# Substitutions at the interface between an antibody Fv and a DsrH like protein

The target is a DsrH like protein from an unclassified Methanothrix. The surface covered by the starting antibody Fv runs from a partly hydrophobic helix near the C-terminus, through an acidic loop, into a strand, and also takes in part of the N-terminal loop. All structures and effects described here are computed predictions, with no experimental confirmation.

Target sequence: MEQDRQLHSDAKGPRVDVFLLTKPPFSERARFCMRLISLSENAVLYLAGDGVYMLLEEALEDLPLNRIVACQEDLEARGVQAKDKTVVLVDFYERLVDDAMNEENKLYAF

Starting design: VH: QVQLQQSGPDVVRPGVSVKISCKGSGYDIEFSLFHWVKQSHAKSLEWIGVILALVGYSKYNQKFKGKAAITVDKSSSTAYLELARLTSEDSAIYYCASLDLTPREYYWGQGTSVTVSS VL: DIVLTQSPATLSVTPGDSVSLSCRASQTIGDNLHWYQQKSHESPRLLIKYADTLESGIPSRFSGSGSGTDFTLSINSVETEDFGMYFCQQLYRSPLTFGAGTKLELK

In silico complex, binder last:
């Protein structure tokens, strides 16, 4: 059972590789991001901007992701519906900063 | 060589604002957390808040909400702390500290003295 | 807010002595504690990360231990350049907080 980080956002979570994707599917940045995720043991994917269109891609489900987090504002602006295992956040960037403040985490942006 | 250079000391009157700068050089500040720390007399240290330069999002100690505003200008590699409506209790040394996320390294600025004189 | 209580407030020693500085957290914080040294008119200097990990460039006479609520910074054979203030900082929960410090001074 995943511990609910949203209720305890200030508490330090386990070490992860944090991937922020803002570019659309099939862009060079998105392809590179997906390749790096495939090599990670503990990956979390944050989707913002045009990156939220990745939720329409079947290939996303094949990636070894612990968590997918999507910006609510960006989903609504683009008419994209979050699927099963996606955490949708209003406070998306606050959570990203919380993960970045865990000094054991690595942050990658695309 | 990594360096954080803060703006010089300020002596100001109560009720005005001051804006302190912290210019980073020698590394890519985009992947940095910039923290601001207040050191008042009696040598106590207080965390004011942090900004992630990549996304420009600031998080604050509740004590400093309404008092402090943290921003970053990536084009000049400079983080800022603005302090509003100054009182004598705001007289302190203010430090910026950068945590470079890749690699994880800590850098501190030299400190900026702010004196509020009535 | 998590309160960090440092003791003693002042520690007077002769160079060559070995000393221990205490930091106690008001709640459990795992290993999420840093130690800093601050000399007069200088910025804080990170010594120990995550309770027990020595920062690069810090002399091996410094060490840290503890977890949960009780933490110790040890200095084996104090040298004259070690006099100054020592602060602990917790990184477990926002807001990040510091102890009030221990002053290490010449006896």
């Amino acid at each position: 059972m995943e511990q609910d980080r949203q209720l305890h956002s200030d508490a330090k979570g386990p070490r992860v590789d944090v991937f922020l994707l803002t570019k659309p599917p099939f862009s060079e940045r998105a392809r590179f991001c997906m390749r790096l995720i495939s090599l990670s043991e503990n990956a979390v994917l944050y989707l913002a901007g045009d990156g939220v269109y990745m939720l329409l891609e079947e290939a996303l489900e094949d990636l070894p992701l612990n968590r997918i987090v999507a910006c609510q504002e960006d989903l609504e602006a683009r008419g994209v519906q979050a699927k099963d295992k996606t955490v949708v956040l209003v406070d998306f960037y606050e959570r990203l900063v919380d993960d970045a403040m865990n000094e054991e985490n690595k942050l990658y942006a695309f | 060589q990594v360096q954080l250079q803060q703006s010089g000391p300020d002596v100001v009157r109560p009720g005005v604002s001051v804006k302190i700068s912290c210019k980073g050089s020698g590394y890519d500040i985009e992947f940095s957390l910039f923290h601001w720390v207040k050191q008042s007399h009696a040598k106590s240290l207080e965390w004011i808040g942090v900004i992630l330069a990549l996304v420009g999002y600031s998080k604050y100690n509740q004590k400093f909400k309404g008092k402090a505003a943290i921003t970053v200008d990536k084009s000049s590699s400079t983080a800022y702390l603005e302090l509003a409506r100054l009182t004598s209790e705001d007289s302190a040394i203010y430090y910026c500290a950068s945590l470079d996320l890749t690699p994880r390294e800590y850098y501190w600025g030299q400190g900026t003295s702010v004196t509020v004189s009535s | 807010d998590i309160v960090l209580t440092q003791s003693p407030a002042t520690l007077s020693v002769t160079p060559g002595d070995s000393v221990s500085l205490s930091c106690r957290a008001s709640q459990t914080i795992g290993d999420n504690l840093h130690w800093y040294q601050q000399k007069s008119h200088e910025s804080p200097r990170l010594l120990i990360k995550y309770a027990d990990t020595l920062e690069s460039g810090i002399p091996s006479r410094f060490s840290g231990s503890g977890s949960g609520t009780d933490f110790t910074l040890s200095i084996n054979s104090v040298e004259t350049e070690d006099f100054g203030m020592y602060f602990c900082q917790q990184l477990y929960r926002s807001p990040l907080t510091f102890g009030a410090g221990t002053k290490l001074e010449l006896k």

Binder residues carry the prefix H: for the heavy chain or L: for the light chain, and target residues carry none. Numbering is sequential along each chain and follows no antibody scheme. Each mutant is made from, and compared with, the working design, meaning the best design up to that point.

## Hydrophobic contacts at the strand and helix

The first mutant combines H:Phe31 to Tyr with L:Leu96 to Val. Taken together, these substitutions are predicted to disfavor binding strongly. In the starting design, H:Phe31 of CDR-H1 rests against Ala109 in the strand, and L:Leu96 of CDR-L3 meets Met101 in the helix. The mutant cannot be placed reliably on the target, so its contacts are unknown. An added hydroxyl or a shortened aliphatic side chain could each disturb a nonpolar contact, but their effects cannot be separated here. Neither substitution is kept.

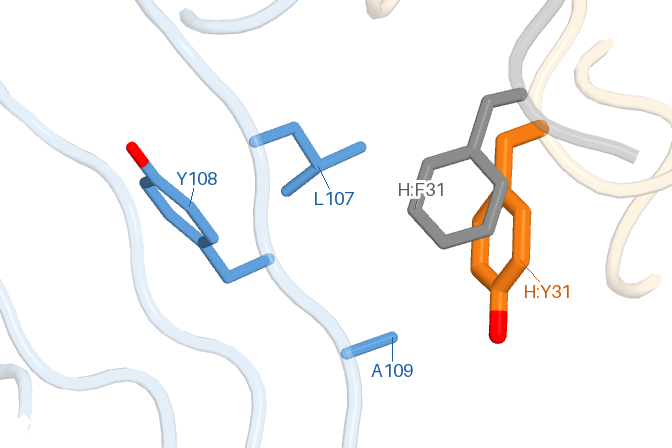
H:Phe31 to Tyr, overlaid on the earlier design's pose, with the old side chain in gray, the new one in orange and target Leu107, Tyr108 and Ala109 in blue. Throughout, dashed lines are the polar contacts of just the one model drawn; only those that persist from model to model count as bonds in the text.

## The N-terminal loop and the acidic loop

If L:Asn32 to Tyr is engineered into the binder, the target is expected to find it a tighter partner. The asparagine, in CDR-L1, lies against Lys12 and hydrogen-bonds to it, whereas the tyrosine leans on His8. Lys12 now forms a salt bridge with L:Asp31, and the L:Leu91 backbone gains a hydrogen bond to His8. The larger ring and these neighboring contacts plausibly outweigh a new approach of like charges between L:Asp1 and Asp4. The substitution enters the working design.

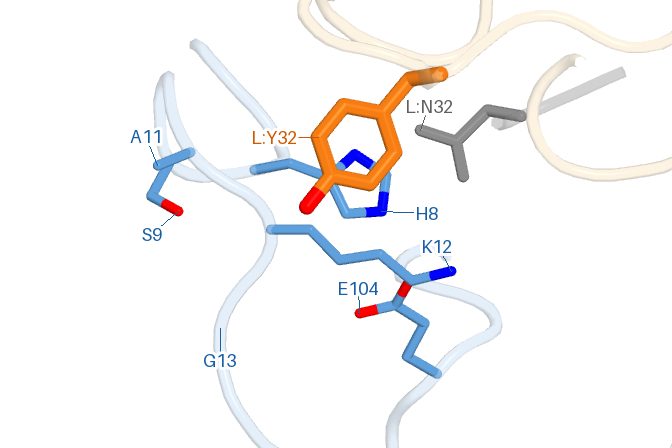
L:Asn32 to Tyr, with target residues including His8, Lys12 and Glu104.

The binder bearing H:Leu99 to Gln is predicted to engage the target more tightly than the working design does. At this CDR-H3 position, leucine offers only a hydrocarbon surface to Glu103, while glutamine forms a hydrogen bond with it. Elsewhere, L:Tyr92 gains contact with His8, and H:Arg104 loses its bond to the Glu103 backbone. The likely benefit is a polar partner for a carboxylate that gives up some of its water on binding. The glutamine is carried forward.

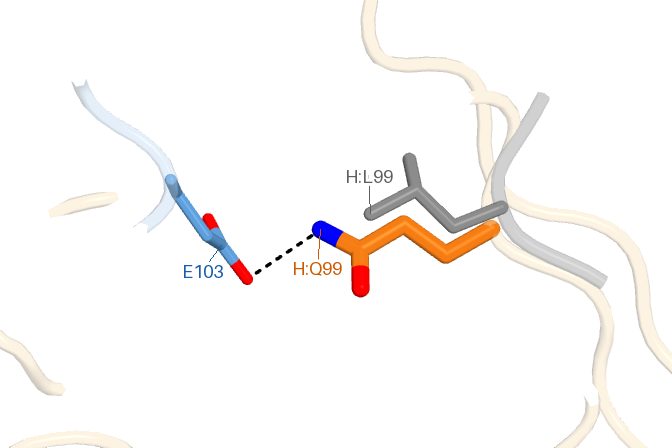
H:Leu99 to Gln beside target Glu103.

## CDR-H2 on the helix

H:Tyr57 to Trp makes the modelled binding far worse. The tyrosine lies across Tyr93, Glu94 and Val97 on one face of the helix, and with tryptophan no dependable bound arrangement emerges. The bulkier indole may fit this face poorly, although there are no mutant contacts to confirm that. The working design keeps its tyrosine.

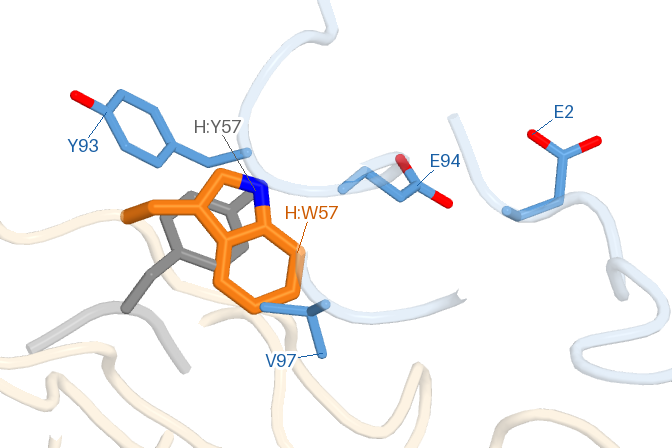
H:Tyr57 to Trp, with target Glu2, Tyr93, Glu94 and Val97.

## The light-chain side of the interface

Taken as a pair, L:Leu54 to Arg and L:Tyr92 to Asn appear binding-neutral in the prediction. L:Leu54 of CDR-L2 has no consistent contact with the target, and neither does its replacement. L:Tyr92 of CDR-L3, which began beside Ala11 and Lys12, by now touches Gln6, His8 and Asp10 and hydrogen-bonds to Gln6 and Asp10. Asparagine gives these up but preserves a main-chain hydrogen bond with Leu7, which may be the more important link. L:Asp1 gains a backbone hydrogen bond to Asp4, while L:Tyr32 loses its packing against Glu104. The pair is not adopted.

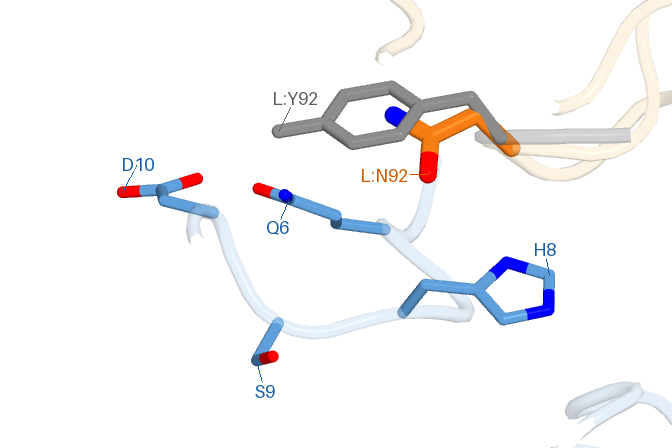
L:Tyr92 to Asn, with target Gln6, His8, Ser9 and Asp10.

With L:Tyr32 to Arg built in, the target is expected to find the binder an essentially unchanged partner. In the working design the tyrosine contacts both His8 and Glu104 and hydrogen-bonds to the latter. Arginine instead makes a salt bridge with Glu104, while the bond from L:Leu91 to His8 and a contact between L:Arg93 and Gln6 disappear. The charge pair seems roughly to repay these losses, and tyrosine stays.

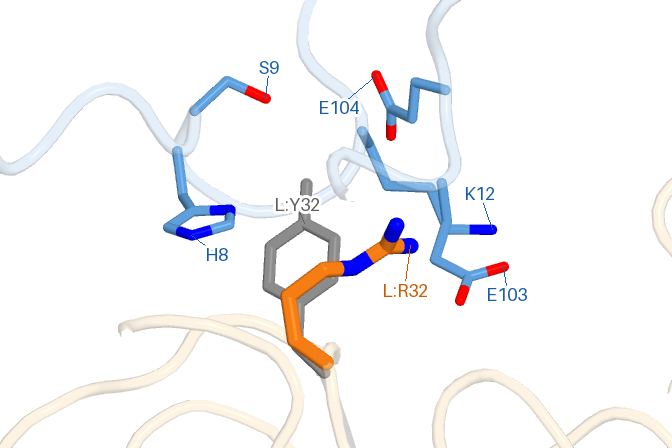
L:Tyr32 to Arg, with target residues including His8, Lys12, Glu103 and Glu104.

The binder bearing L:Tyr32 to Thr is predicted to hold the target less tightly than the working design does. Threonine loses the contacts with His8 and Glu104 and only grazes Arg5. Since asparagine also does worse than tyrosine and arginine does about as well, the position appears to reward a side chain with reach. The threonine is discarded.

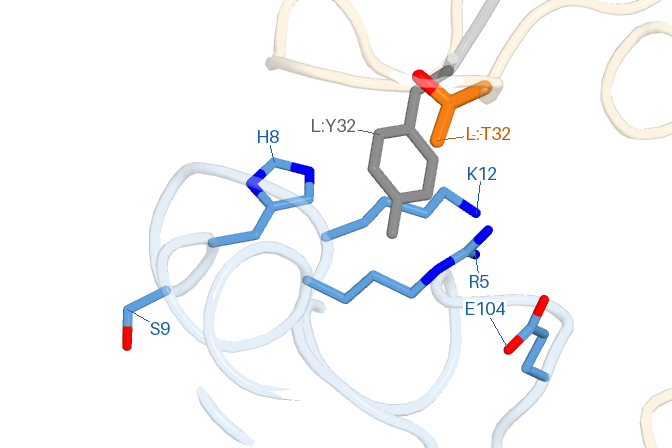
L:Tyr32 to Thr, with target residues including Arg5, His8 and Glu104.

## The heavy chain along the acidic loop and strand

H:Arg104 to Tyr makes the computed binding much worse. This CDR-H3 arginine lies against Glu103 and hydrogen-bonds to the backbone of Ala100, Asn102 and Asn105, where the helix gives way to the loop. Tyrosine makes none of those bonds and settles against Lys106. L:Tyr32 also loses Glu104 and L:Tyr92 loses His8, and new contacts from H:Lys59 to Glu94 and H:Gln62 to Gln3 do not compensate. A guanidinium group can donate to several backbone carbonyls at once, a role that a phenol probably cannot fill. Arginine is retained.

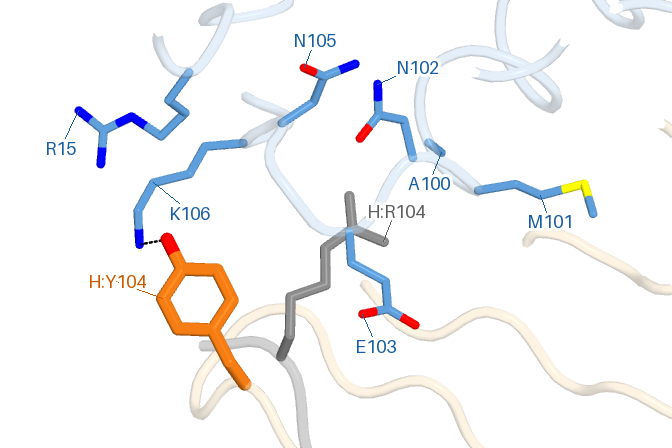
H:Arg104 to Tyr, with target Arg15 and the stretch from Ala100 to Glu103, plus Asn105 and Lys106.

Taken together, H:Leu54 to Val and H:Pro103 to Ile are predicted to favor binding. The valine in CDR-H2 touches Ala109 as the leucine does, and neither proline nor isoleucine in CDR-H3 makes a lasting contact. The gains lie nearby: H:Leu101 forms a main-chain hydrogen bond with Leu107, and H:Thr102 meets Tyr108. Contacts from H:Leu52 to Leu107 and L:Tyr92 to His8 are lost. Removing proline may let CDR-H3 align with the strand, or the smaller valine may make room for it, so neither can be credited alone. Both join the working design.

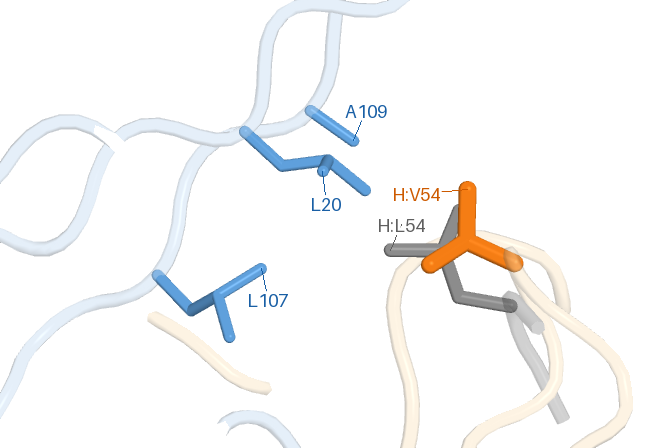
H:Leu54 to Val, with target Leu20, Leu107 and Ala109.

## Positions facing the N-terminal loop and the helix

If L:Tyr92 to Phe is introduced, the binder is expected to be about as tight a partner as before. Removing the hydroxyl removes the hydrogen bonds to Gln6 and Asp10, but the ring lies against Gln6, His8 and Asp10, and the main-chain bond with Leu7 persists. The hydroxyl therefore seems dispensable. The working design is unchanged.

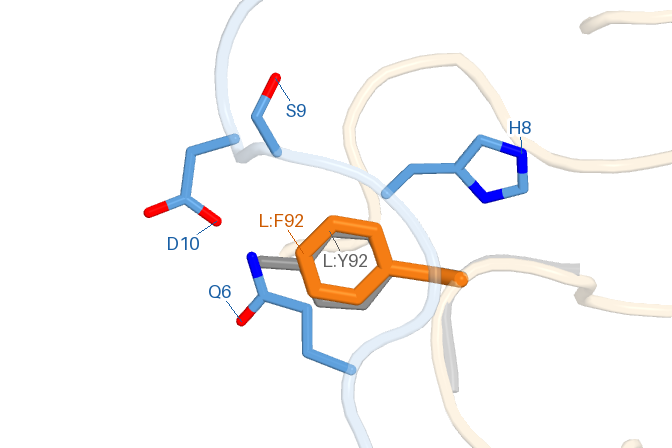
L:Tyr92 to Phe, with target Gln6, His8, Ser9 and Asp10.

The binder bearing both H:Tyr57 to Trp and L:Ser94 to Tyr is predicted to engage the target far less tightly than the working design does. Tryptophan still covers Tyr93, Glu94 and Val97, while the new CDR-L3 tyrosine touches Glu94 and lacks the serine's main-chain bond with Arg5. The binder shifts on the target, so that H:Trp47 and H:Val50 leave Met101 and H:Leu33 moves from Ala100 to Val97. H:Phe31 reaches Leu20, and H:Lys59 pairs with Glu94. Poorer enclosure of Met101 may explain the drop. The earlier tryptophan mutant casts suspicion on that substitution, though this pair cannot itself apportion the effect. Neither is kept.

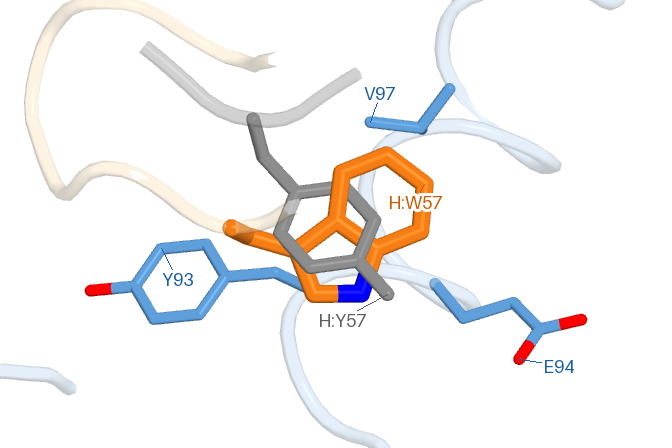
H:Tyr57 to Trp in the double mutant, with target Tyr93, Glu94 and Val97.

L:Tyr32 to Arg, repeated in the present working design, makes no appreciable difference to predicted binding. The tyrosine touches His8 and hydrogen-bonds to Glu104. Arginine lies against both, with a hydrogen bond to His8 and a salt bridge to Glu104, but the salt bridge between L:Asp31 and Lys12 is lost. Gains and losses again seem to cancel, and tyrosine remains.

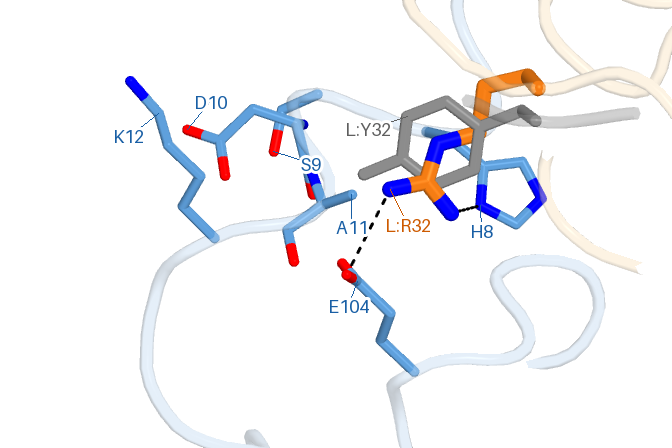
L:Tyr32 to Arg, with target residues including His8, Asp10, Lys12 and Glu104.

Taken on its own, L:Tyr92 to Asn is computed to be binding-neutral. The contacts with Gln6 and Asp10 vanish, leaving only the main-chain bond with Leu7. Tyrosine, phenylalanine and asparagine all keep that bond and all fare alike, which suggests that this position contributes mainly through its backbone. The substitution is not carried forward.

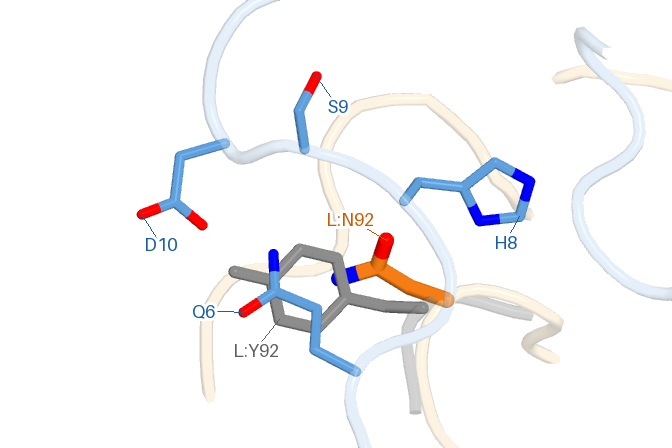
L:Tyr92 to Asn as a single substitution, with target Gln6, His8, Ser9 and Asp10.

If H:Tyr57 to Trp alone is engineered into the present working design, the target is expected to find it a far looser partner. The tyrosine's fit against Tyr93, Glu94 and Val97 gives way to a complex too uncertain to interpret. Every mutant containing this tryptophan fares much worse, which points to poor tolerance of the larger ring, though the mechanism remains unresolved. Tyrosine is again retained.

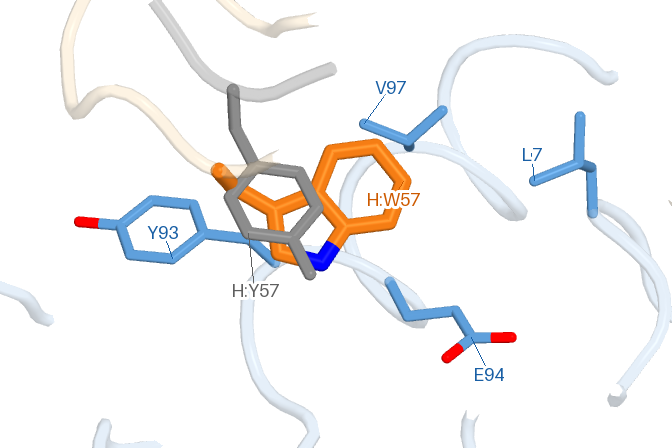
H:Tyr57 to Trp, with target Leu7, Tyr93, Glu94 and Val97.

The binder bearing only L:Ser94 to Tyr is predicted to engage the target about as tightly as the working design does. The main-chain bond with Arg5 is replaced by contacts with Leu7, Asp98 and Met101, including a hydrogen bond to Asp98. H:His35 gains Met101 as H:Trp47 loses it, H:Leu52 and H:Lys59 pick up Ala100 and Glu94 respectively, and L:Arg93 leaves Gln6. This looks like an even trade between loop and helix contacts, and it implicates tryptophan as the main liability in the earlier double mutant. Serine stays.

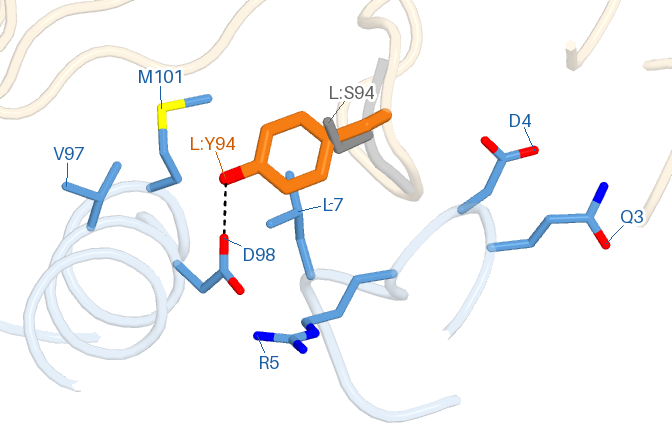
L:Ser94 to Tyr, with target residues including Arg5, Leu7, Asp98 and Met101.

## The complete interface

The best design overall carries L:Asn32 to Tyr, H:Leu99 to Gln, H:Leu54 to Val and H:Pro103 to Ile. Its predicted binding is far better than that of the starting design, and its interface is modelled with confidence.

Final design: VH: QVQLQQSGPDVVRPGVSVKISCKGSGYDIEFSLFHWVKQSHAKSLEWIGVILAVVGYSKYNQKFKGKAAITVDKSSSTAYLELARLTSEDSAIYYCASQDLTIREYYWGQGTSVTVSS VL: DIVLTQSPATLSVTPGDSVSLSCRASQTIGDYLHWYQQKSHESPRLLIKYADTLESGIPSRFSGSGSGTDFTLSINSVETEDFGMYFCQQLYRSPLTFGAGTKLELK

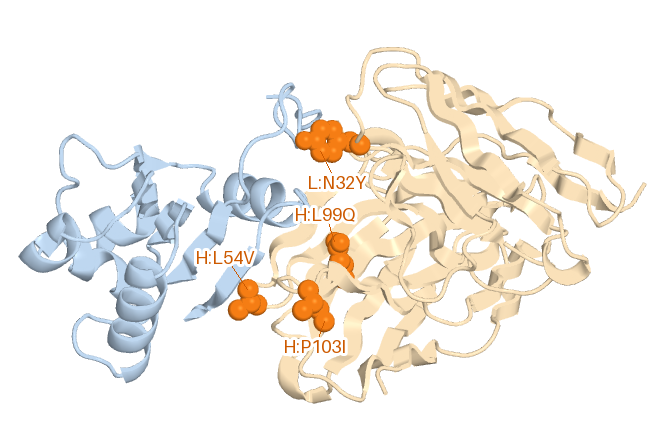
The whole final complex, with the target in pale blue, the binder in pale orange and the side chains that differ from the start as orange spheres.

On the helix, the predictions favor a closely fitted, largely nonpolar surface. H:Leu33, H:Trp47, H:Val50 and L:Leu96 surround Met101, while H:Leu52, H:Val55 and H:Tyr57 cover the face from Tyr93 to Val97, and H:Lys59 pairs with Asp98. At the acidic loop they favor hydrogen-bond donors: H:Gln99, H:Tyr106 and L:His34 for Glu103, and H:Arg104 for the adjacent backbone. Along the strand they favor H:Val54 and H:Ile103 as a pair, accompanied by main-chain bonding between H:Leu101 and Leu107.

Between His8 and Glu104, the predictions favor a long side chain with a polar tip, as in L:Tyr32 or L:Arg32. L:Tyr92 is more permissive, with its backbone bond to Leu7 surviving each replacement tried. The changes to avoid are H:Tyr57 to Trp, H:Arg104 to Tyr, a short side chain in place of L:Tyr32, and the combination of H:Phe31 to Tyr with L:Leu96 to Val.